Biochemist: A loop phenylalanine, just ahead of a glycine and two prolines, marks this site on a DUF2141 domain-containing protein from Alphaproteobacteria. Our starting design is an 87-residue minibinder.

Target: MHLLPTIIVMSAMAAPAAGMAGDITVSIEGLRSDRGSVRVAVCPEDSFTKPSCPYTASVPATSAQVTVDDVPDGIYAVQAYHDENSDQKLNRRGLRPFEGLAFSNDAPMRFGPPRFPDAAVRVRGDGRITLNMRYYQ

Starting binder: QSFAQALLENMLELLRNFLARLARRARRRGGDDDEEADLLAAIDELPPPDFTVEEFRRFIRRNARFFRDWPPEDIESWLRILEALRQ

Predicted structure:
């Protein structure tokens, strides 16, 4: 005759912040000037590098930090660009890159945008990430 | 400008640099008589950052022998970005 012990486990209900969103603080390094704006997006895979990316924020380039609000838990690629002359149209003088680009994990560009897996980061609650601005000229 | 425009401008610079590297390699090898000249012509043919999907397809087709090692995924990324700028 075998008696099965009954173990009553009282799980503390620290509900994970399921269904909650957190704020992502994005620190930008490598800005070559303080002109214009830094524009950041936190993108799910299906909107990475597309206009449809839902979680965006901008700050003046005099700021080294951008906070992107209310990002649900998940897997994202983070992208940024340095919009140095957003209101001026003759900024293409000799056609050097006018705007820097940055991607999470310093994901490389070869001949197009990085692939999502190379830029992918996990977001859980509040988070912090550092991007390195790159100017490709 | 938009992210897509900034991305296209940077991708054009990378493409120019790729072709320039191929041209330097062709010069050092002294191989195909016209290869360096064809690569320099391809560089001169690159349009301003606002060229169309059809212009890009034509450029790739005309210069296809220089893109043999490009993953098709990179060509597709170019097409997606050029199409997005039409919006």
């Amino acid at each position: 005759m075998h008696l099965l012990p009954t173990i009553i486990v009282m799980s503390a209900m620290a509900a994970p912040a399921a269904g909650m969103a957190g704020d992502i603080t994005v620190s930008i390094e490598g800005l070559r000037s303080d002109r214009g704006s830094v524009r950041v997006a936190v993108c799910p895979e299906d909107s990475f590098t597309k206009p449809s990316c839902p979680y965006t924020a901008s700050v003046p380039a005099t700021s080294a930090q951008v906070t992107v609000d209310d990002v649900p838990d998940g897997i994202y690629a983070v992208q940024a660009y340095h919009d140095e002359n957003s209101d001026q149209k003759l900024n293409r003088r000799g056609l050097r890159p006018f705007e820097g680009l940055a991607f999470s994990n310093d994901a490389p560009m070869r001949f197009g945008p990085p692939r999502f897996p190379d830029a992918a980061v996990r977001v859980r609650g509040d988070g912090r990430i550092t991007l390195n601005m790159r100017y490709y000229q | 400008q938009s992210f897509a425009q900034a991305l296209l401008e940077n991708m054009l610079e990378l493409l120019r640099n790729f072709l320039a590297r191929l041209a330097r390699r062709a010069r050092r090898r002294g191989g195909d008589d016209d290869e360096e000249a064809d690569l320099l012509a391809a560089i001169d043919e690159l349009p301003p950052p606002d060229f169309t999907v059809e212009e890009f397809r034509r450029f790739i087709r005309r210069n296809a022998r220089f893109f043999r090692d490009w993953p098709p995924e990179d060509i597709e990324s170019w097409l997606r970005i050029l199409e997005a700028l039409r919006q």

Structural biologist: That residue is target Phe111. Binder helices 1 and 4 meet its loop, and helix 1 also reaches the strands around target Tyr81. Every structure and binding outcome here is a prediction, with no measurement behind it.

Biochemist: Each trial mutates the best binder so far, the parent sequence, which only a predicted improvement replaces. How does leucine 7 to proline, with proline 71 to alanine, rank against it?

Structural biologist: The parent sequence is predicted to bind far more strongly. Its Leu7 rests against target Thr49, Met109 and Pro113, while its Pro71 only grazes the target. The variant has no reliable placement, plausibly because proline disrupts helix 1.

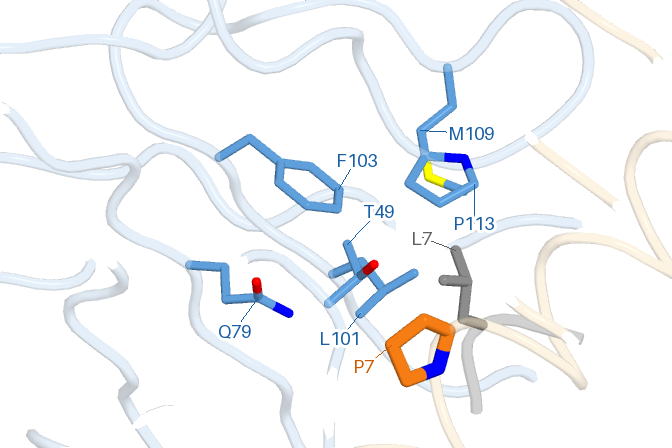
Leucine 7 to proline near target Thr49, Met109 and Pro113, with the old side chain gray, the new orange and target residues blue. These views use one predicted model apiece and draw its polar contacts as dashes; the discussion ignores those that don't recur across predictions.

Biochemist: Do phenylalanine 3 to aspartate, alanine 6 to lysine and glutamate 73 to isoleucine improve binding?

Structural biologist: No, predicted binding falls sharply, and no convincing complex emerges. Binder Phe3 normally nestles among target Tyr81, Leu101 and Phe103, where burying a charge is probably costly. Lysine also replaces a small contact residue, and isoleucine cannot keep the salt bridge to target Arg115, so the blame may be shared.

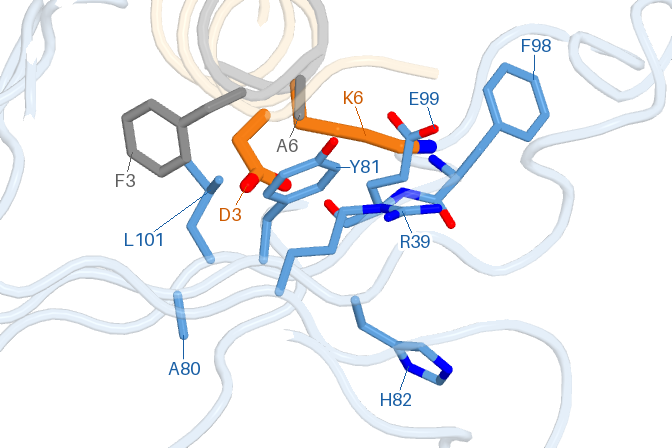
Phenylalanine 3 to aspartate and alanine 6 to lysine, overlaid on the earlier pose, near target Tyr81, Glu99 and Leu101.

Biochemist: Glutamate 9 to glutamine, leucine 14 to lysine and arginine 80 to asparagine: keep or toss?

Structural biologist: Toss; modelled binding worsens. Binder Leu14, in helix 1, lies against target Met109 and Tyr136. Lysine hydrogen-bonds to that methionine's backbone but leaves the tyrosine and approaches target Arg110. Trading a nonpolar contact for a positive neighbour may explain the loss.

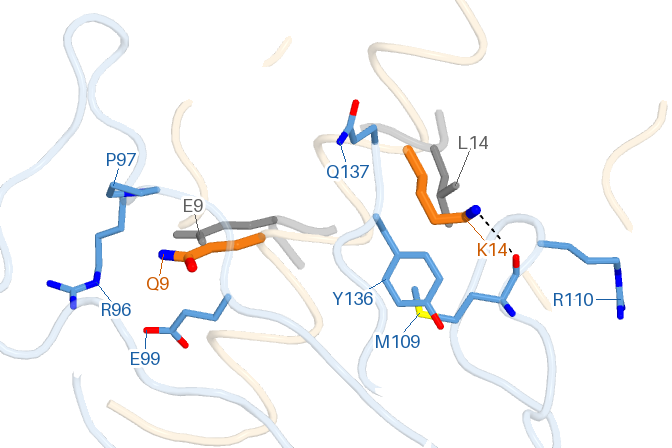
Leucine 14 to lysine and glutamate 9 to glutamine near target Glu99, Met109, Arg110 and Tyr136.

Biochemist: Is phenylalanine 3 to asparagine, with glutamate 9 to asparagine, bad news?

Structural biologist: Yes, predicted binding suffers. Binder Asn3 shifts toward target Arg39 and Ala41, giving up the ring's hydrophobic contacts. A new backbone hydrogen bond to target Gln79 apparently cannot compensate, and binder Asn9 finds no lasting partner.

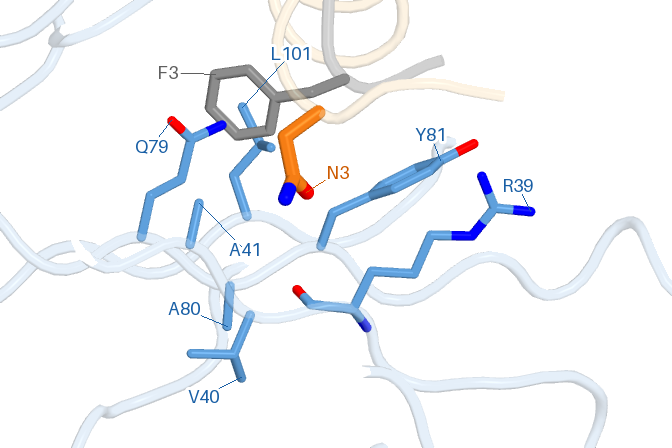
Phenylalanine 3 to asparagine near target Arg39, Ala41 and Gln79.

Biochemist: With phenylalanine 3 to methionine and arginine 80 to phenylalanine, is the binder less sticky?

Structural biologist: Yes, much less sticky in the prediction. Methionine retains target Tyr81 but misses Leu101 and Phe103, suggesting that shape matters as well as hydrophobicity. Binder Phe80 leans on target Lys50, while hydrogen bonds to target Tyr81 and Glu99 disappear elsewhere.

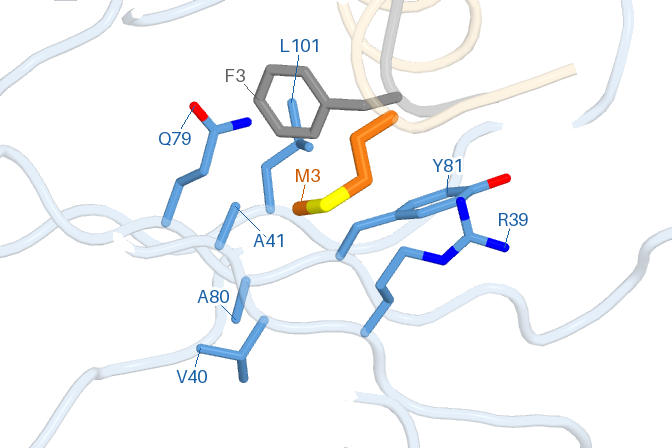
Phenylalanine 3 to methionine near target Gln79, Tyr81 and Leu101.

Biochemist: Do serine 2 to asparagine and arginine 29 to glycine give better affinity?

Structural biologist: No, computed affinity is about equal. Binder Asn2 gains a hydrogen bond to target Tyr81, perhaps worth little where water competes for it. Binder position 29 stays out of the interface.

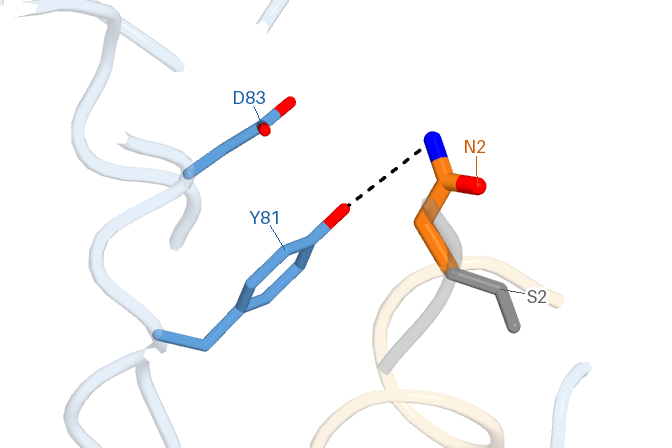
Serine 2 to asparagine near target Tyr81 and Asp83.

Biochemist: Which binds more strongly, the parent sequence or glutamate 9 to arginine with arginine 80 to valine?

Structural biologist: Neither; the predictions look equivalent. Binder Arg9 replaces a like-charge pairing with a salt bridge to target Glu99, and binder Val80 only brushes target Lys50. The cost of shedding water may offset the new attraction.

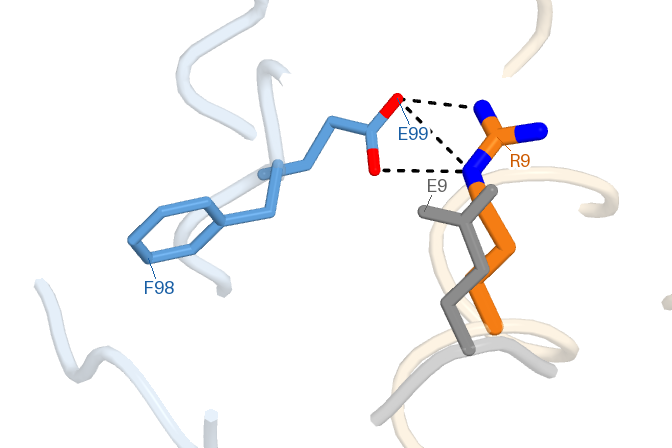
Glutamate 9 to arginine near target Phe98 and Glu99.

Biochemist: Does glutamine 1 to arginine, with proline 71 to valine, help?

Structural biologist: No, expected binding stays about the same. The binder's first residue holds target Tyr81 through its backbone, which arginine does too. Binder position 71 remains a marginal loop contact.

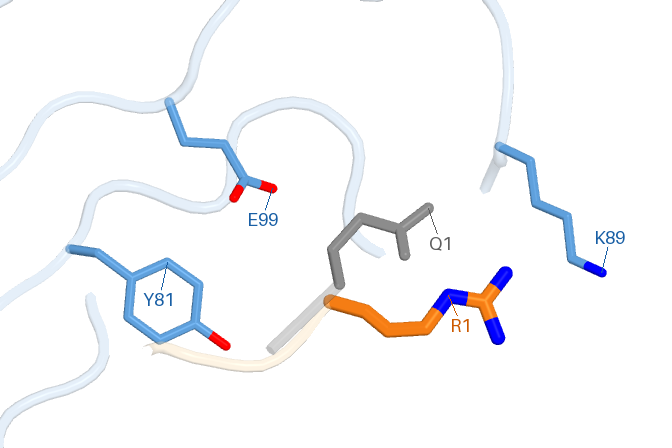
Glutamine 1 to arginine near target Tyr81 and Glu99.

Biochemist: Would you keep or toss leucine 14 to glutamine with isoleucine 81 to methionine?

Structural biologist: Toss; predicted binding is far worse. Binder Gln14 keeps target Tyr136 but loses Met109, and binder Met81, in helix 4, lets go of target Pro113. Both mutations remove nonpolar contact with the same loop, so either could be responsible.

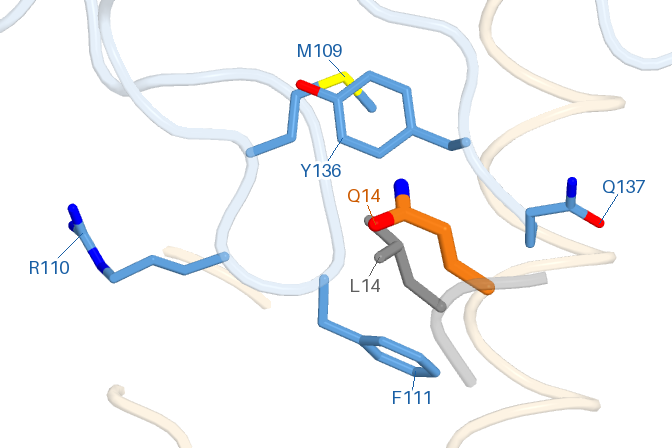
Leucine 14 to glutamine near target Met109 and Tyr136.

Biochemist: Are phenylalanine 3 to methionine, glutamate 9 to aspartate and glutamate 73 to aspartate bad for binding?

Structural biologist: Yes, it suffers in the model. The shorter acids preserve the like-charge pairing with target Glu99 and the salt bridge to target Arg115. Methionine again misses target Leu101 and Phe103, making it the likeliest cause.

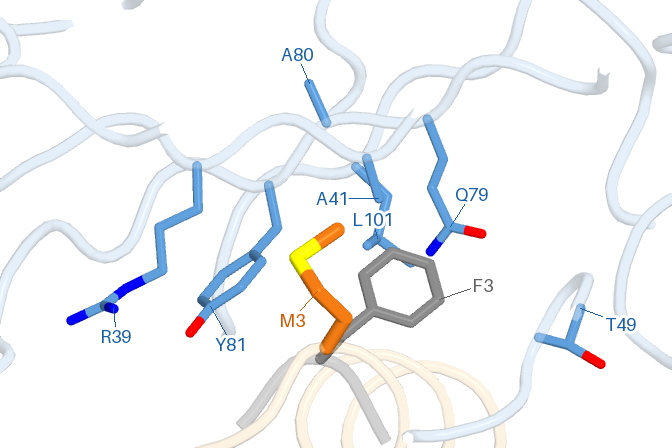
Phenylalanine 3 to methionine near target Arg39, Tyr81 and Leu101.

Biochemist: Does stickiness drop with glutamate 13 to glutamine and arginine 80 to histidine?

Structural biologist: No, it is predicted to hold level. Binder Gln13 keeps target Gln137 and adds Phe98, while binder His80 settles against target Lys50. These seem to be low-value contacts at the rim.

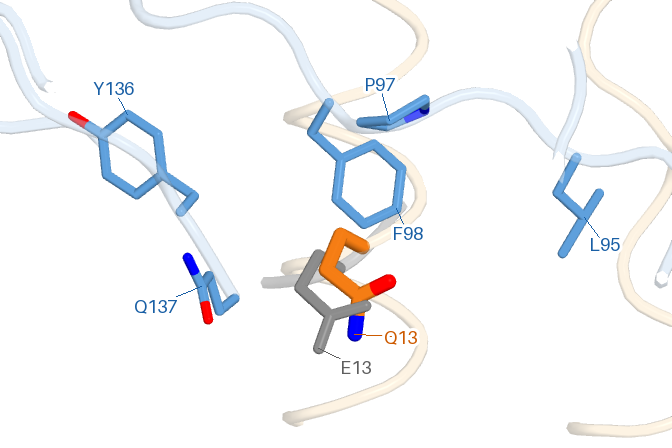
Glutamate 13 to glutamine near target Phe98 and Gln137.

Biochemist: Is affinity better with methionine 11 to leucine, glutamate 45 to aspartate and aspartate 74 to glutamate?

Structural biologist: No, modelled affinity is about equal. Binder Leu11 loses methionine's contacts with target Gly112 and Pro113. Binder Glu74 picks up that glycine and keeps the bridge to target Arg115, so gains and losses may cancel. Binder position 45 lies outside the interface.

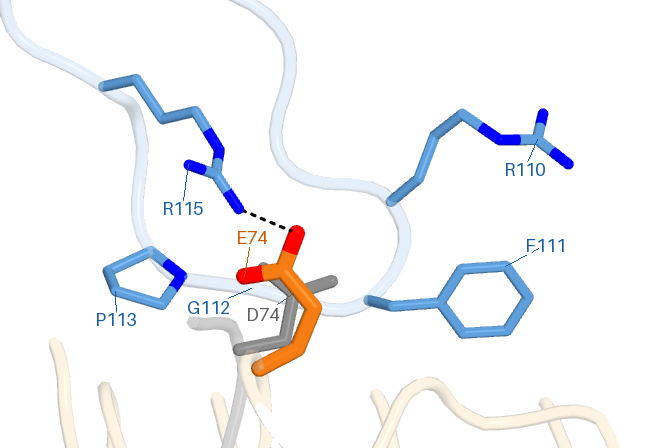
Aspartate 74 to glutamate near target Phe111, Gly112 and Arg115.

Biochemist: Rank asparagine 10 to alanine, with aspartate 69 to glutamate, against the parent sequence.

Structural biologist: The variant is predicted to bind more strongly, and both mutations carry forward. Binder Ala10, in helix 1, gives up a hydrogen bond to the target's Glu99 backbone but still touches target Tyr136. Binder Glu69 reaches from its loop to target Phe111. Alanine may be cheaper to bury than an amide, though this trial cannot separate the two mutations.

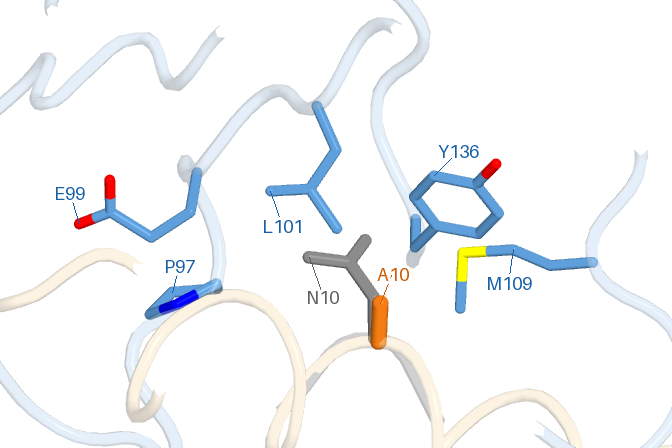
Asparagine 10 to alanine near target Glu99, Leu101 and Tyr136.

Biochemist: Do alanine 6 to valine, glutamate 13 to valine and phenylalanine 51 to valine improve binding?

Structural biologist: Yes, computed binding goes up, and all three join the parent sequence. Binder Val6 reaches target Tyr81 and Leu101 as well as Glu99, and binder Val13 adds target Tyr136. Binder position 51 has no lasting contact either way, so broader nonpolar coverage by helix 1 is the likely reason.

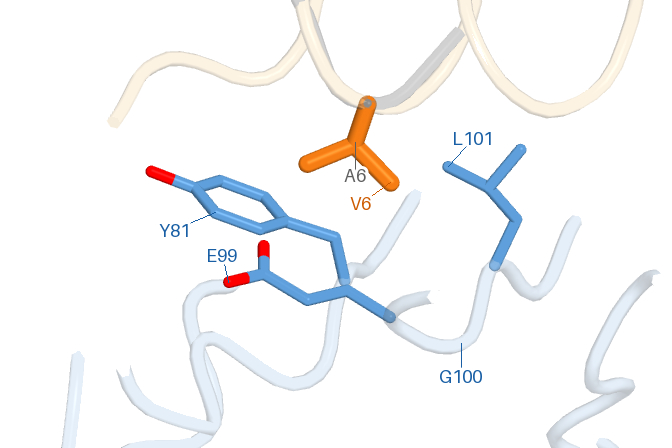
Alanine 6 to valine near target Tyr81, Glu99 and Leu101.

Biochemist: Methionine 11 to leucine with serine 77 to glycine: keep or toss?

Structural biologist: Keep both; predicted binding improves. This time binder Leu11 holds target Gly112 and Pro113. Binder Gly77 eases away from that proline, and binder Asp74 gains target Gly112. Removing serine's side chain may let the target loop settle differently, but the contacts don't establish that.

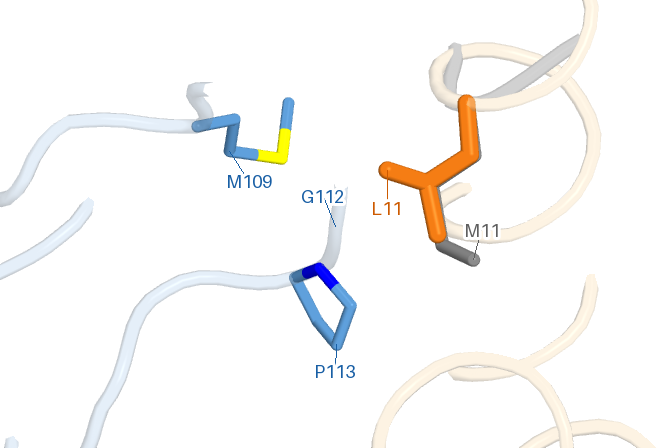
Methionine 11 to leucine near target Gly112 and Pro113.

Biochemist: Is leucine 11 to valine, with proline 48 to aspartate, bad news?

Structural biologist: Yes, modelled binding suffers badly. Binder Val11 still touches target Gly112 and Pro113, and binder position 48 is off the interface, so the contacts explain little. Valine's weaker helix preference or the loss of a loop proline could unsettle the binder.

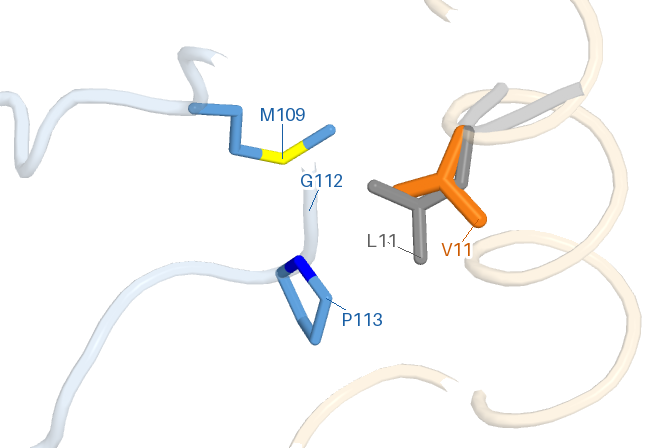
Leucine 11 to valine near target Gly112 and Pro113.

Biochemist: Do leucine 7 to tyrosine, glutamate 9 to serine and alanine 10 to glutamine make it less sticky?

Structural biologist: Yes, less sticky by prediction. Binder Tyr7 hydrogen-bonds to target Gln79 and touches target Thr49 and Phe103, while binder Gln10 reaches target Leu101. Binder Phe3 loses those same threonine, phenylalanine and leucine partners, suggesting that its larger neighbours crowd it out.

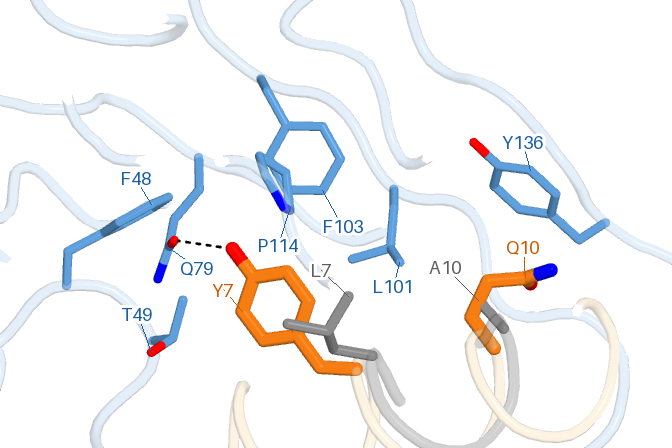
Leucine 7 to tyrosine and alanine 10 to glutamine near target Gln79, Leu101 and Phe103.

Biochemist: Do glutamine 5 to histidine and glutamate 9 to aspartate raise affinity?

Structural biologist: No, expected affinity is about equal. Binder His5 drops the contact with target Leu90, and binder Asp9 no longer sits by target Glu99. Either both interactions are minor or their losses offset each other.

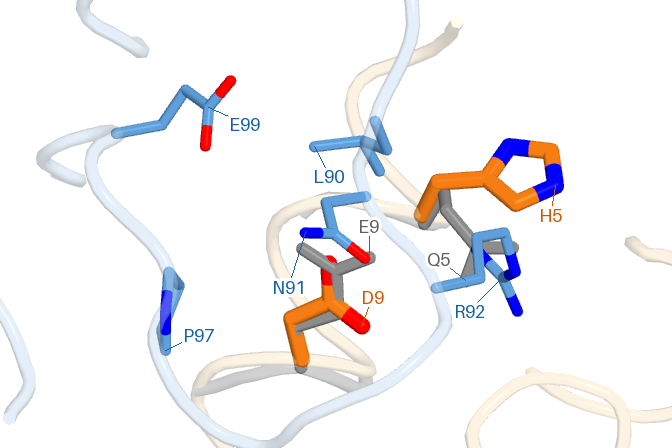
Glutamate 9 to aspartate and glutamine 5 to histidine near target Leu90 and Glu99.

Biochemist: How does leucine 11 to methionine, with tryptophan 78 to lysine, rank?

Structural biologist: The parent sequence is predicted to bind far more strongly. Binder Lys78 keeps the hydrogen bond to the target's Phe111 backbone, and binder Met11 keeps leucine's partners, so contacts don't explain the drop. Since earlier parent sequences carry methionine, I suspect the tryptophan's bulk supports helix 4 against the loop.

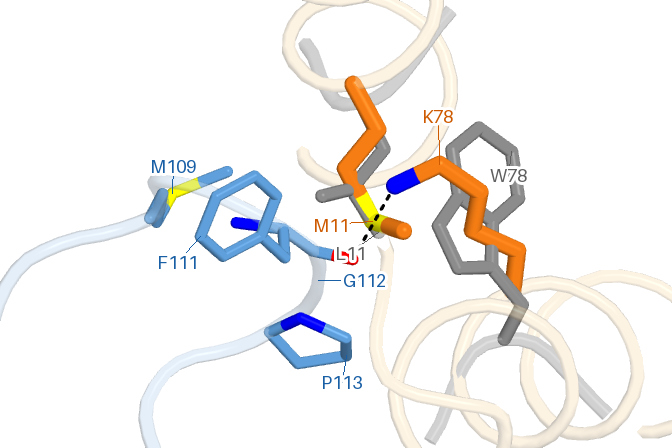
Leucine 11 to methionine and tryptophan 78 to lysine near target Phe111, Gly112 and Pro113.

Biochemist: Which design comes out best overall?

Structural biologist: The one carrying Val6, Ala10, Leu11, Val13, Val51, Glu69 and Gly77. It is predicted to bind far better than the start, with a confidently modelled interface.

Final binder: QSFAQVLLEALLVLLRNFLARLARRARRRGGDDDEEADLLAAIDELPPPDVTVEEFRRFIRRNARFFREWPPEDIEGWLRILEALRQ

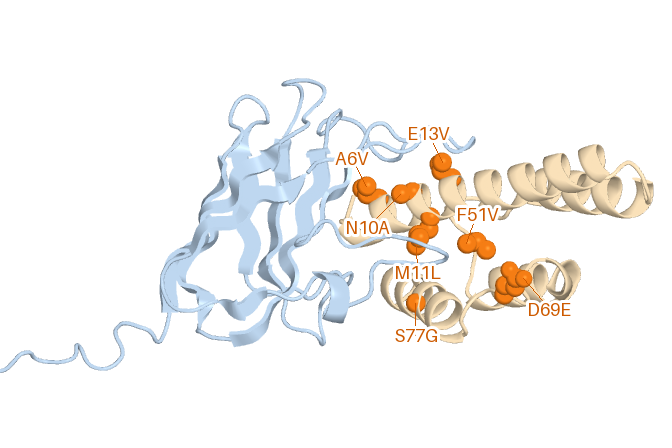
The final complex, with the target pale blue, the binder pale orange and side chains that differ from the start as orange spheres.

Biochemist: So what does this target want from a binder?

Structural biologist: The predictions favor a closely fitted nonpolar face on helix 1, though grouped mutations leave individual credit uncertain. That means an aromatic Phe3 against target Tyr81, Leu101 and Phe103, leucines at binder positions 7, 11 and 14 along the target's Met109 to Pro113 loop, valines at binder positions 6 and 13, and a small alanine at 10.

The favored binder surrounds target Phe111 with its own Phe18, Trp70 and Trp78. Its Ile81 covers target Pro113, its Gly77 leaves room there, and its acidic Asp74 pairs with target Arg115.

Extra polar contacts at the rim bring little predicted benefit. The predictions argue against replacing or crowding binder Phe3, putting proline in helix 1, making position 14 polar, shortening Leu11 to valine, or trading Trp78 for lysine.